Researcher: The starting design is an 83-residue minibinder against an SCP-2 sterol transfer family protein from Rhodobacterales. How does it sit?

Target: MSDVVTAAVDALNARLDGTGFDGIAKFVIMDEGSIIIDNDGARASKDMAGDHEADVTLTADTDTFQQIIEGDLNPTTAFMSGRMKIDGDMGAAMRLGGVLS

Starting design: SPAAAAEIRRELIFHRLRKLFLLLAHLIAGFREVEAAGERGLSPREQRRKRAEIVRELEELERRLRREMERAMRRLIRRLARA

In silico complex, binder last:
Amino acid sequence: MSDVVTAAVDALNARLDGTGFDGIAKFVIMDEGSIIIDNDGARASKDMAGDHEADVTLTADTDTFQQIIEGDLNPTTAFMSGRMKIDGDMGAAMRLGGVLS
Amino acid sequence: SPAAAAEIRRELIFHRLRKLFLLLAHLIAGFREVEAAGERGLSPREQRRKRAEIVRELEELERRLRREMERAMRRLIRRLARA
């Protein structure tokens, strides 16, 4: 698992601080695995897009993910240019945003 | 200090992920609206117009979230400077 995934998991869990997400969110990082956010917090996983169902799934390669968390790439630009794929339930995505507030 | 620098980096990463997931919700909702419009028979021109509206809304939301992050980072830096 790359250093960028570890940094993201650490940042999420520091702010979640035991608060969980009512649902399953998965950020799939192609050829590496995923970050899963659920009622227990955030964790790294070997799951890929099709391994387990999630309420929200976001897929990108490692370079794209790293650029987003480093502030070098706008998420909207990543989506519109095809570097990131999104699927899932809008309500679940809104609840995830609320937990991260 | 090294501890302050680590906290700042962690907060930046958090806010960028927060922005990603909040934008994600609006992306899902917006493009589901475009898909539904196509299923109801709206023209490709009308669908492109709805897509453009969604992009403008996302850009506005992104500007708001950037301002929120900037305020949060200023508060953090001020707090760390007082310690």

Modeller: Its first helix lays Leu17, Leu20, Phe21 and Leu24 against a hydrophobic target surface that includes Phe27, Leu58, Ile69 and Leu96. Charged residues line the edges, and its second helix reaches target Thr76 and Met80. All structures and binding outcomes here are computed predictions, with no measurement behind them.

Researcher: Binder Leu20 rests against target Phe27, Leu58, Pro75 and Met84. What does L20I do?

Modeller: Predicted binding is essentially unchanged, so the start remains the incumbent, the design each candidate is built on and compared with. Isoleucine keeps target Phe27 and Pro75 and trades Leu58 and Met84 for Ile68, apparently an even hydrophobic exchange.

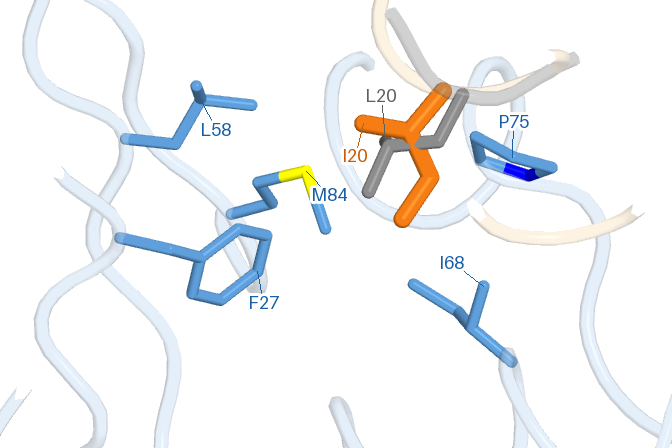
L20I, with the old side chain gray, the new one orange, and target Phe27, Leu58, Ile68, Pro75 and Met84 blue. Here and below, any dashes link polar atoms that lie close in one sampled model; the discussion ignores those that don't recur across predictions.

Researcher: And L17I? That leucine touches target Ala8, Leu12 and Ile69.

Modeller: Computed binding holds about level. Isoleucine reaches the same residues, as suits its similar size and chemistry.

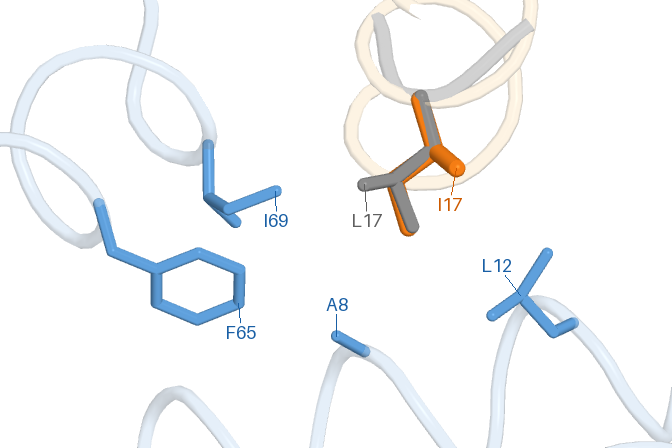
L17I among target Ala8, Leu12, Phe65 and Ile69.

Researcher: Back at binder Leu20, beside target Phe27 and Met84, what about L20E?

Modeller: Predicted binding is reduced. Glutamate keeps the leucine's neighbours and adds target Ile68, but burying a charge among nonpolar groups probably costs more than those contacts return.

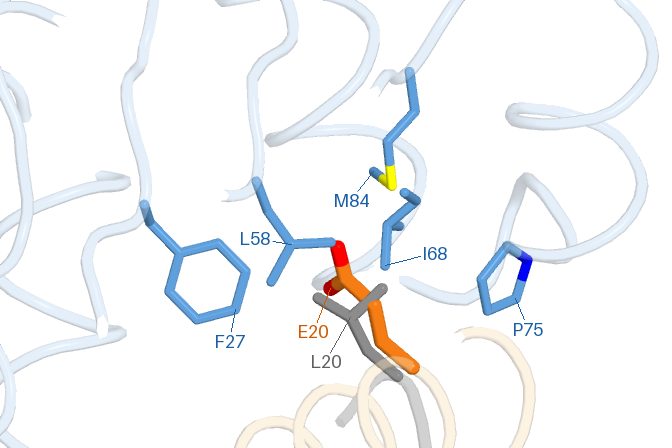
L20E with target Phe27, Leu58, Ile68, Pro75 and Met84.

Researcher: Binder Arg32 forms a salt bridge with target Asp87 and a hydrogen bond to the Gly88 backbone. How does R32S fare?

Modeller: About the same in predicted binding. Serine has no stable contact with the target, which suggests those polar links add little, perhaps because water competes for them.

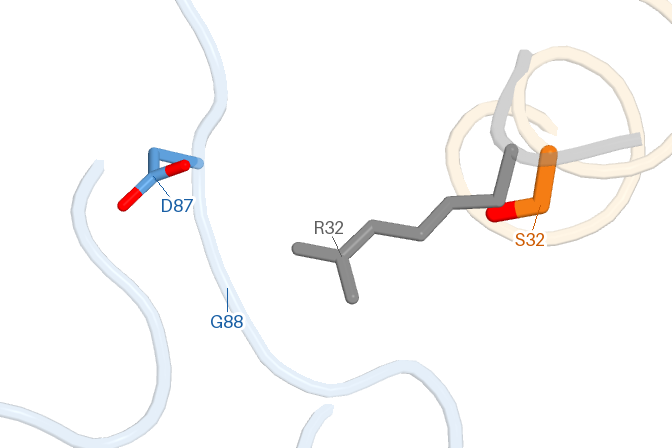
R32S beside target Asp87 and Gly88.

Researcher: R16E replaces an arginine that hydrogen-bonds to the backbone of target Ile69 and Glu70 and touches Gly71. What follows?

Modeller: Computed binding hardly moves. Glutamate loses the hydrogen bonds but still lies against target Ile69 and Gly71, so those bonds seem dispensable.

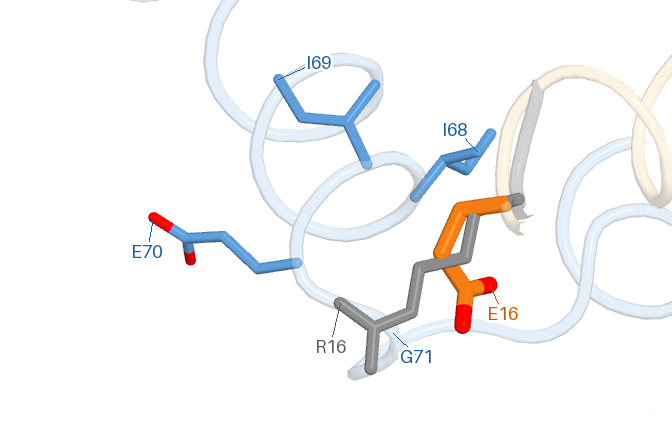
R16E near target Ile69, Glu70 and Gly71.

Researcher: What about L17W, at the leucine touching target Ala8, Leu12 and Ile69?

Modeller: Computed binding goes down sharply. Tryptophan leaves target Leu12 and reaches Phe27, Ile35 and Phe65, while binder Leu20 loses target Phe27 and binder Phe21 loses target Ile37. The large ring probably crowds its neighbours out of place.

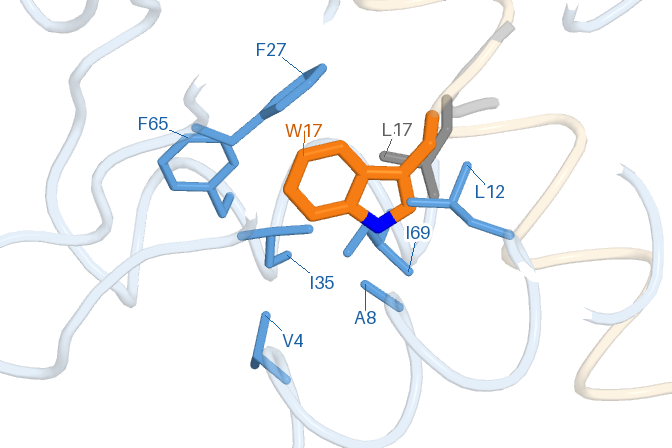
L17W among target Ala8, Leu12, Phe27, Ile35, Phe65 and Ile69.

Researcher: Binder Phe14 leans on target Arg15 and Leu100. What happens with F14D?

Modeller: This candidate has reduced predicted binding. Aspartate forms a salt bridge with target Arg15, but binder Glu11 loses its own, and position 14 lets go of target Leu100. The edit seems to give up nonpolar packing merely to relocate a charge pair.

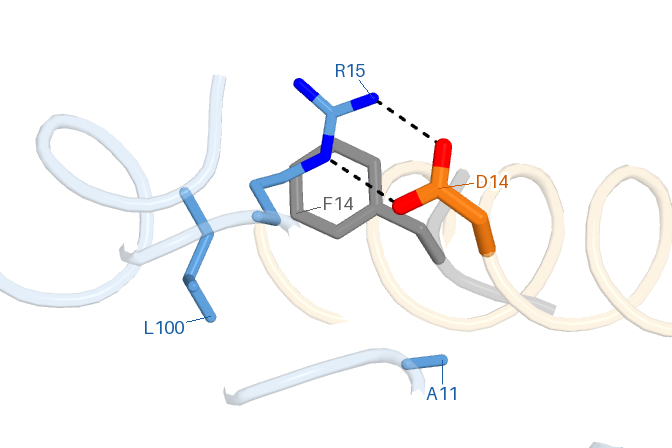
F14D with target Ala11, Arg15 and Leu100.

Researcher: And F21R, where the phenylalanine meets target Ile37, Leu96 and Leu100?

Modeller: Predicted binding is greatly reduced. The binder cannot be placed reliably, so there are no new contacts to interpret. Plausibly, this hydrophobic patch cannot accommodate a long, charged side chain.

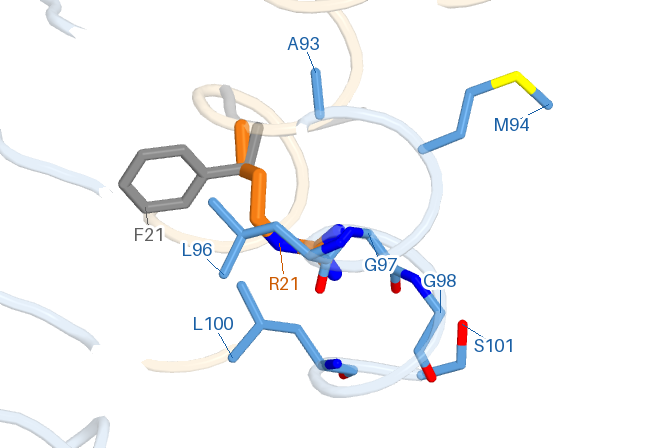
F21R laid onto the incumbent's pose, near target Ala93, Leu96, Gly97 and Leu100.

Researcher: Binder Arg18 lies along target Leu100 and Ser101. What does R18Y give?

Modeller: Computed binding goes down. Tyrosine touches the same residues, although binder Leu22 loses target Gly97. The contacts offer no clear explanation.

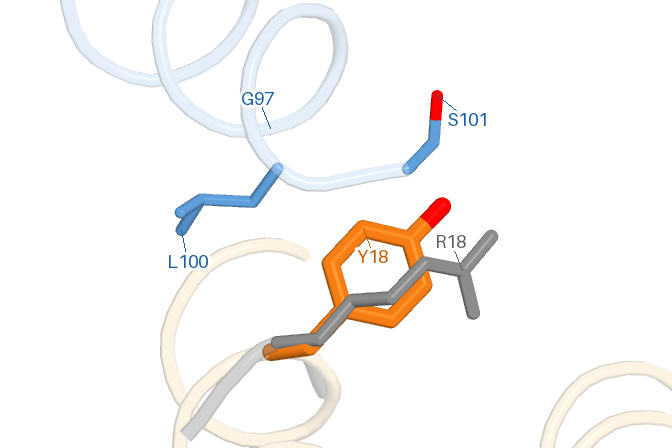
R18Y beside target Gly97, Leu100 and Ser101.

Researcher: F14I/F21V replaces both the ring on target Arg15 and Leu100 and the ring on Ile37, Leu96 and Leu100. How does it compare?

Modeller: Predicted binding is greatly improved, and this candidate becomes the incumbent. Ile14 keeps target Arg15 and Leu100 and adds Ala11 and Leu12, while Val21 meets target Phe27 and Leu58. Binder Arg10 gains a salt bridge with target Asp10, and binder Arg18 a hydrogen bond to the target's Gly97 backbone. Smaller branched side chains may let the helix settle closer, but neither edit can be credited alone.

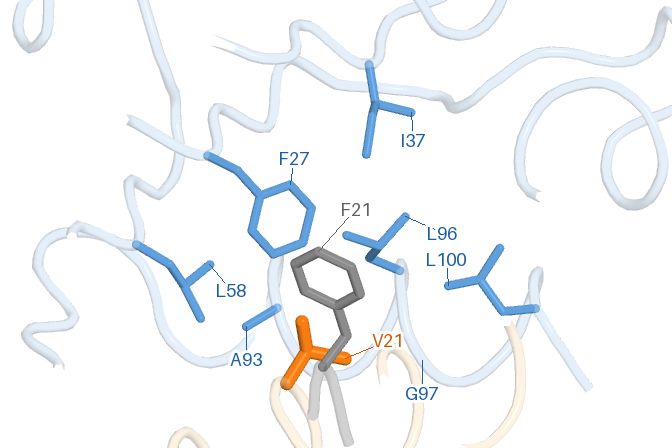
F21V among target Phe27, Ile37, Leu58, Leu96 and Leu100.

Researcher: With binder Ile14 against target Ala11, Leu12, Arg15 and Leu100, what does I14Y do?

Modeller: It sends computed binding down steeply. Tyrosine hydrogen-bonds to the backbone of target Leu100 but loses Ala11 and Leu12, and the new polar links from binder Arg10 and Arg18 disappear. Position 14 appears to suit a compact hydrophobic residue better than a ring.

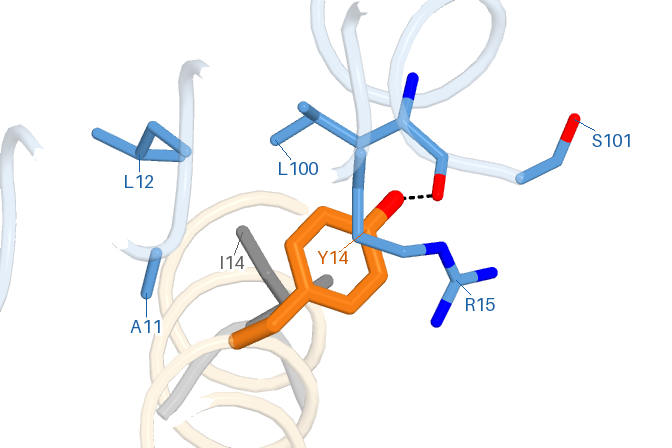
I14Y with target Ala11, Leu12, Arg15 and Leu100.

Researcher: Binder Ile28 now contacts target Phe79 and Met90. What about I28G?

Modeller: Predicted binding is improved, and the edit joins the incumbent. Glycine only grazes target Phe79, Ile86 and Met90, but binder Leu24, Leu27 and Phe31 gain contacts with target Leu58, Thr76 and Phe79, respectively. Removing bulk may seat those neighbours better, outweighing glycine's usual cost in a helix.

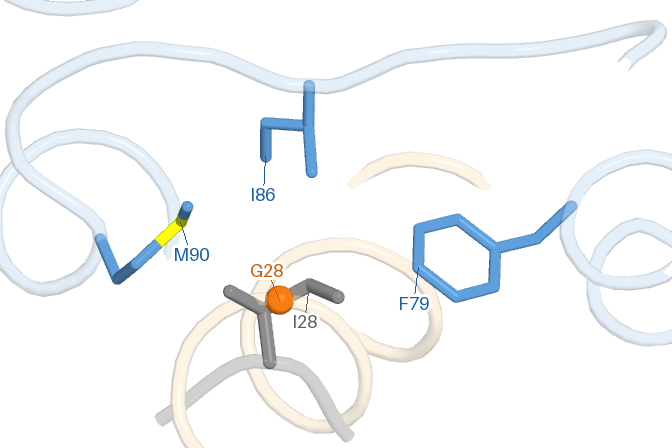
I28G near target Phe79, Ile86 and Met90.

Researcher: And K19A, at a lysine touching target Pro75?

Modeller: There is no real change in predicted binding, so the incumbent stays. Alanine makes no lasting target contact, suggesting the lysine's contribution is small.

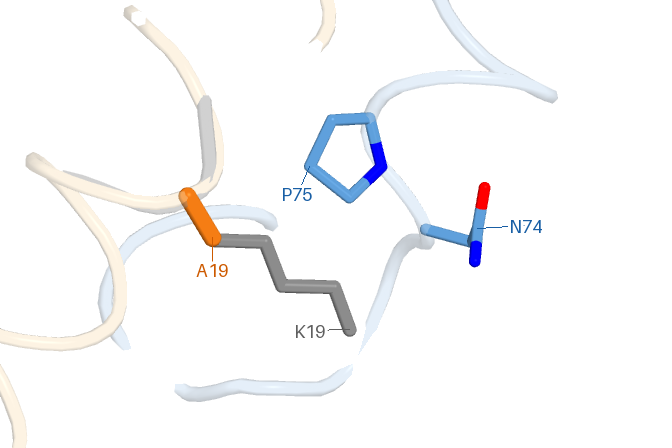
K19A beside target Asn74 and Pro75.

Researcher: The binder's own Leu58, on its second helix, has no consistent target contact in the incumbent. How does L58A fare?

Modeller: Computed binding goes up, and the edit is carried forward. Alanine just brushes target Thr76, and binder Arg16 loses its packing against target Ile69. These contacts don't explain the gain, though less bulk might ease the second helix's fit.

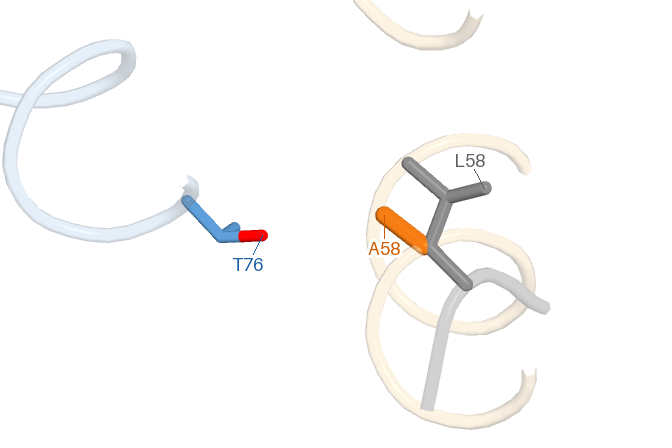
L58A beside target Thr76.

Researcher: Binder Val21 now sits against target Phe27, Ala93 and Leu96. What does V21I do?

Modeller: It leaves predicted binding about unchanged, and valine stays. Isoleucine meets the same residues, so there seems to be room for an extra carbon but no reward for it.

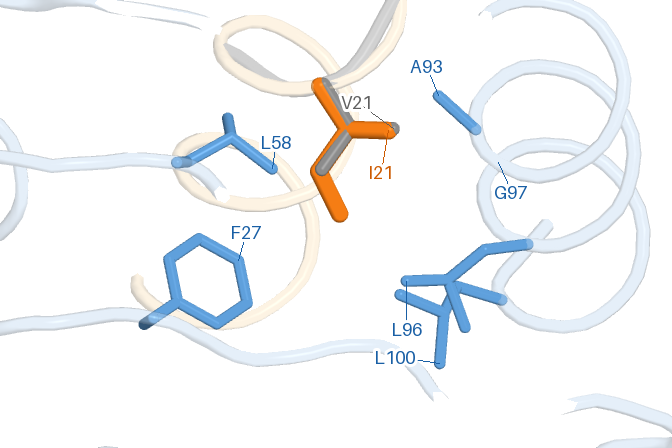
V21I among target Phe27, Ala93 and Leu96.

Researcher: R10S replaces an arginine that touches target Ala11 and forms a salt bridge with Asp10. What is the result?

Modeller: Computed binding is much the same. Serine only skims target Ala11 and Ala14, so this salt bridge also looks optional.

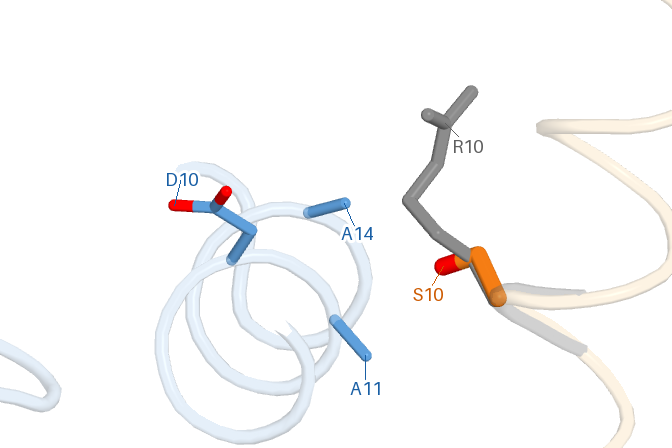
R10S near target Asp10, Ala11 and Ala14.

Researcher: Binder Leu24 is surrounded by target Leu58, Pro75, Phe79, Met84 and Ile86. And L24W?

Modeller: Predicted binding is reduced. Tryptophan adds target Ile68 and a hydrogen bond to the Pro75 backbone, but binder Leu20 loses target Leu58 and Met84. As at position 17, the ring probably gains its contacts at a neighbour's expense.

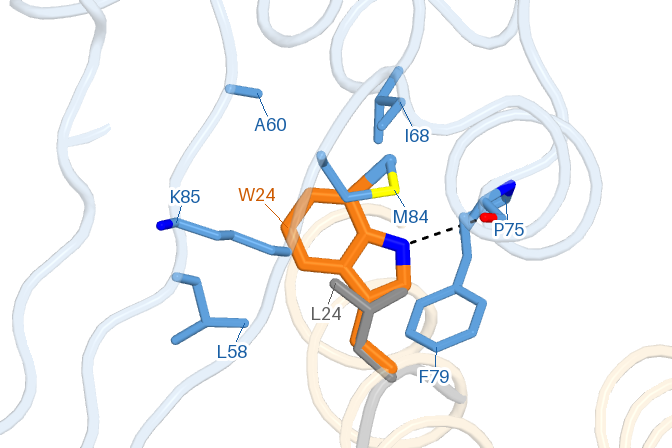
L24W with target Leu58, Ile68, Pro75, Phe79 and Met84.

Researcher: What about A25G, where the alanine touches target Met94?

Modeller: This candidate roughly matches the incumbent in computed binding. Glycine lightly contacts target Ile86, Met90, Ala93 and Met94, and binder Val21 loses target Ala93. The methyl group seems to matter little.

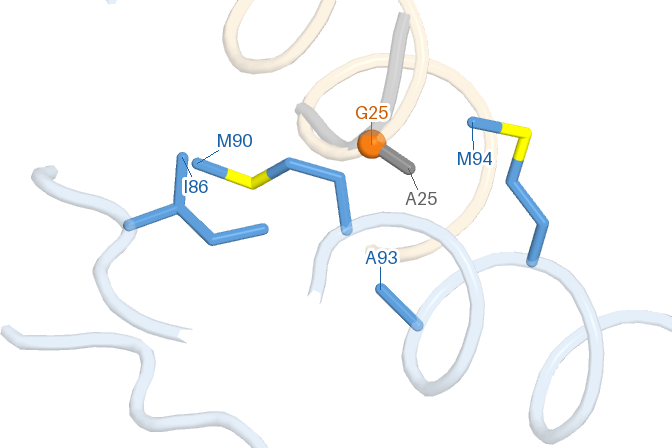
A25G near target Ile86, Met90, Ala93 and Met94.

Researcher: Binder Leu23 rests on target Pro75. How does L23V compare?

Modeller: Predicted binding is effectively unchanged, and the edit is not kept. Valine still reaches target Pro75, which may be all this position needs. Binder Glu62 gains hydrogen bonds to target Thr76, while binder Arg10 loses its salt bridge.

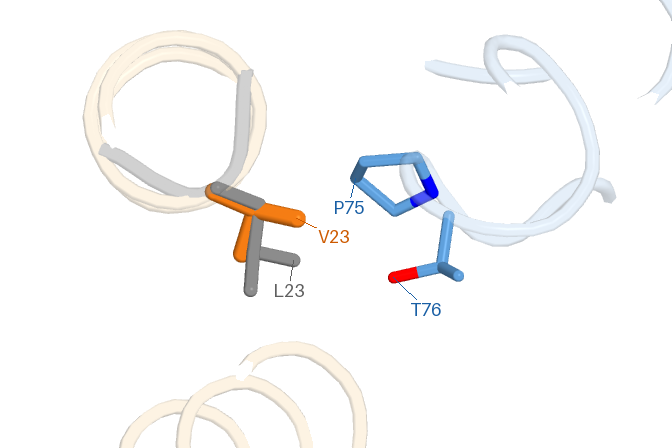
L23V beside target Pro75 and Thr76.

Researcher: Which design ranks highest overall?

Modeller: The one carrying F14I/F21V/I28G/L58A. Its predicted binding is greatly improved over the start, and its interface is modelled with confidence.

Its sequence: SPAAAAEIRRELIIHRLRKLVLLLAHLGAGFREVEAAGERGLSPREQRRKRAEIVREAEELERRLRREMERAMRRLIRRLARA

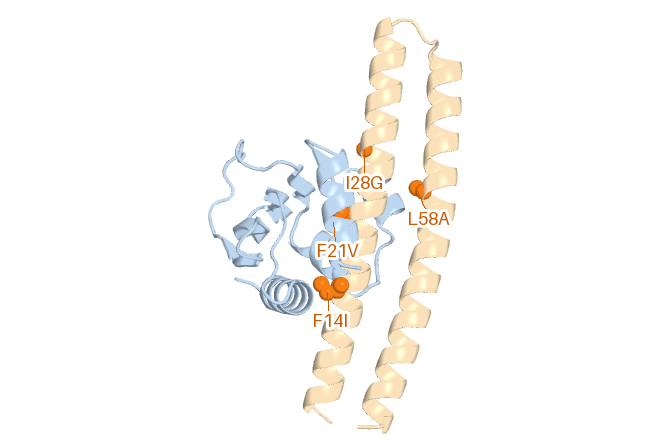
The whole final complex, with the target pale blue, the binder pale orange and the side chains that differ from the start as orange spheres.

Researcher: What does this target want from a binder?

Modeller: The predictions favor a helix with a face of moderately sized aliphatic side chains. Binder Ile14 and Leu17 cover the region around target Leu12, while binder Leu20, Val21 and Leu24 fill the surface formed by target Phe27, Leu58, Pro75 and Leu96. Isoleucine serves about equally at 17, 20 or 21. Small residues are favored at binder positions 28 and 58, and arginine over tyrosine at 18. The polar links from binder Arg10, Arg16 and Arg32 each appear dispensable when removed singly.

The predictions disfavor charge on the hydrophobic face, as with aspartate at 14, glutamate at 20 or arginine at 21. They also disfavor tyrosine at 14 and tryptophan at 17 or 24, even where the ring makes new contacts. How the whole helix fits seems to matter more than how much any one side chain touches.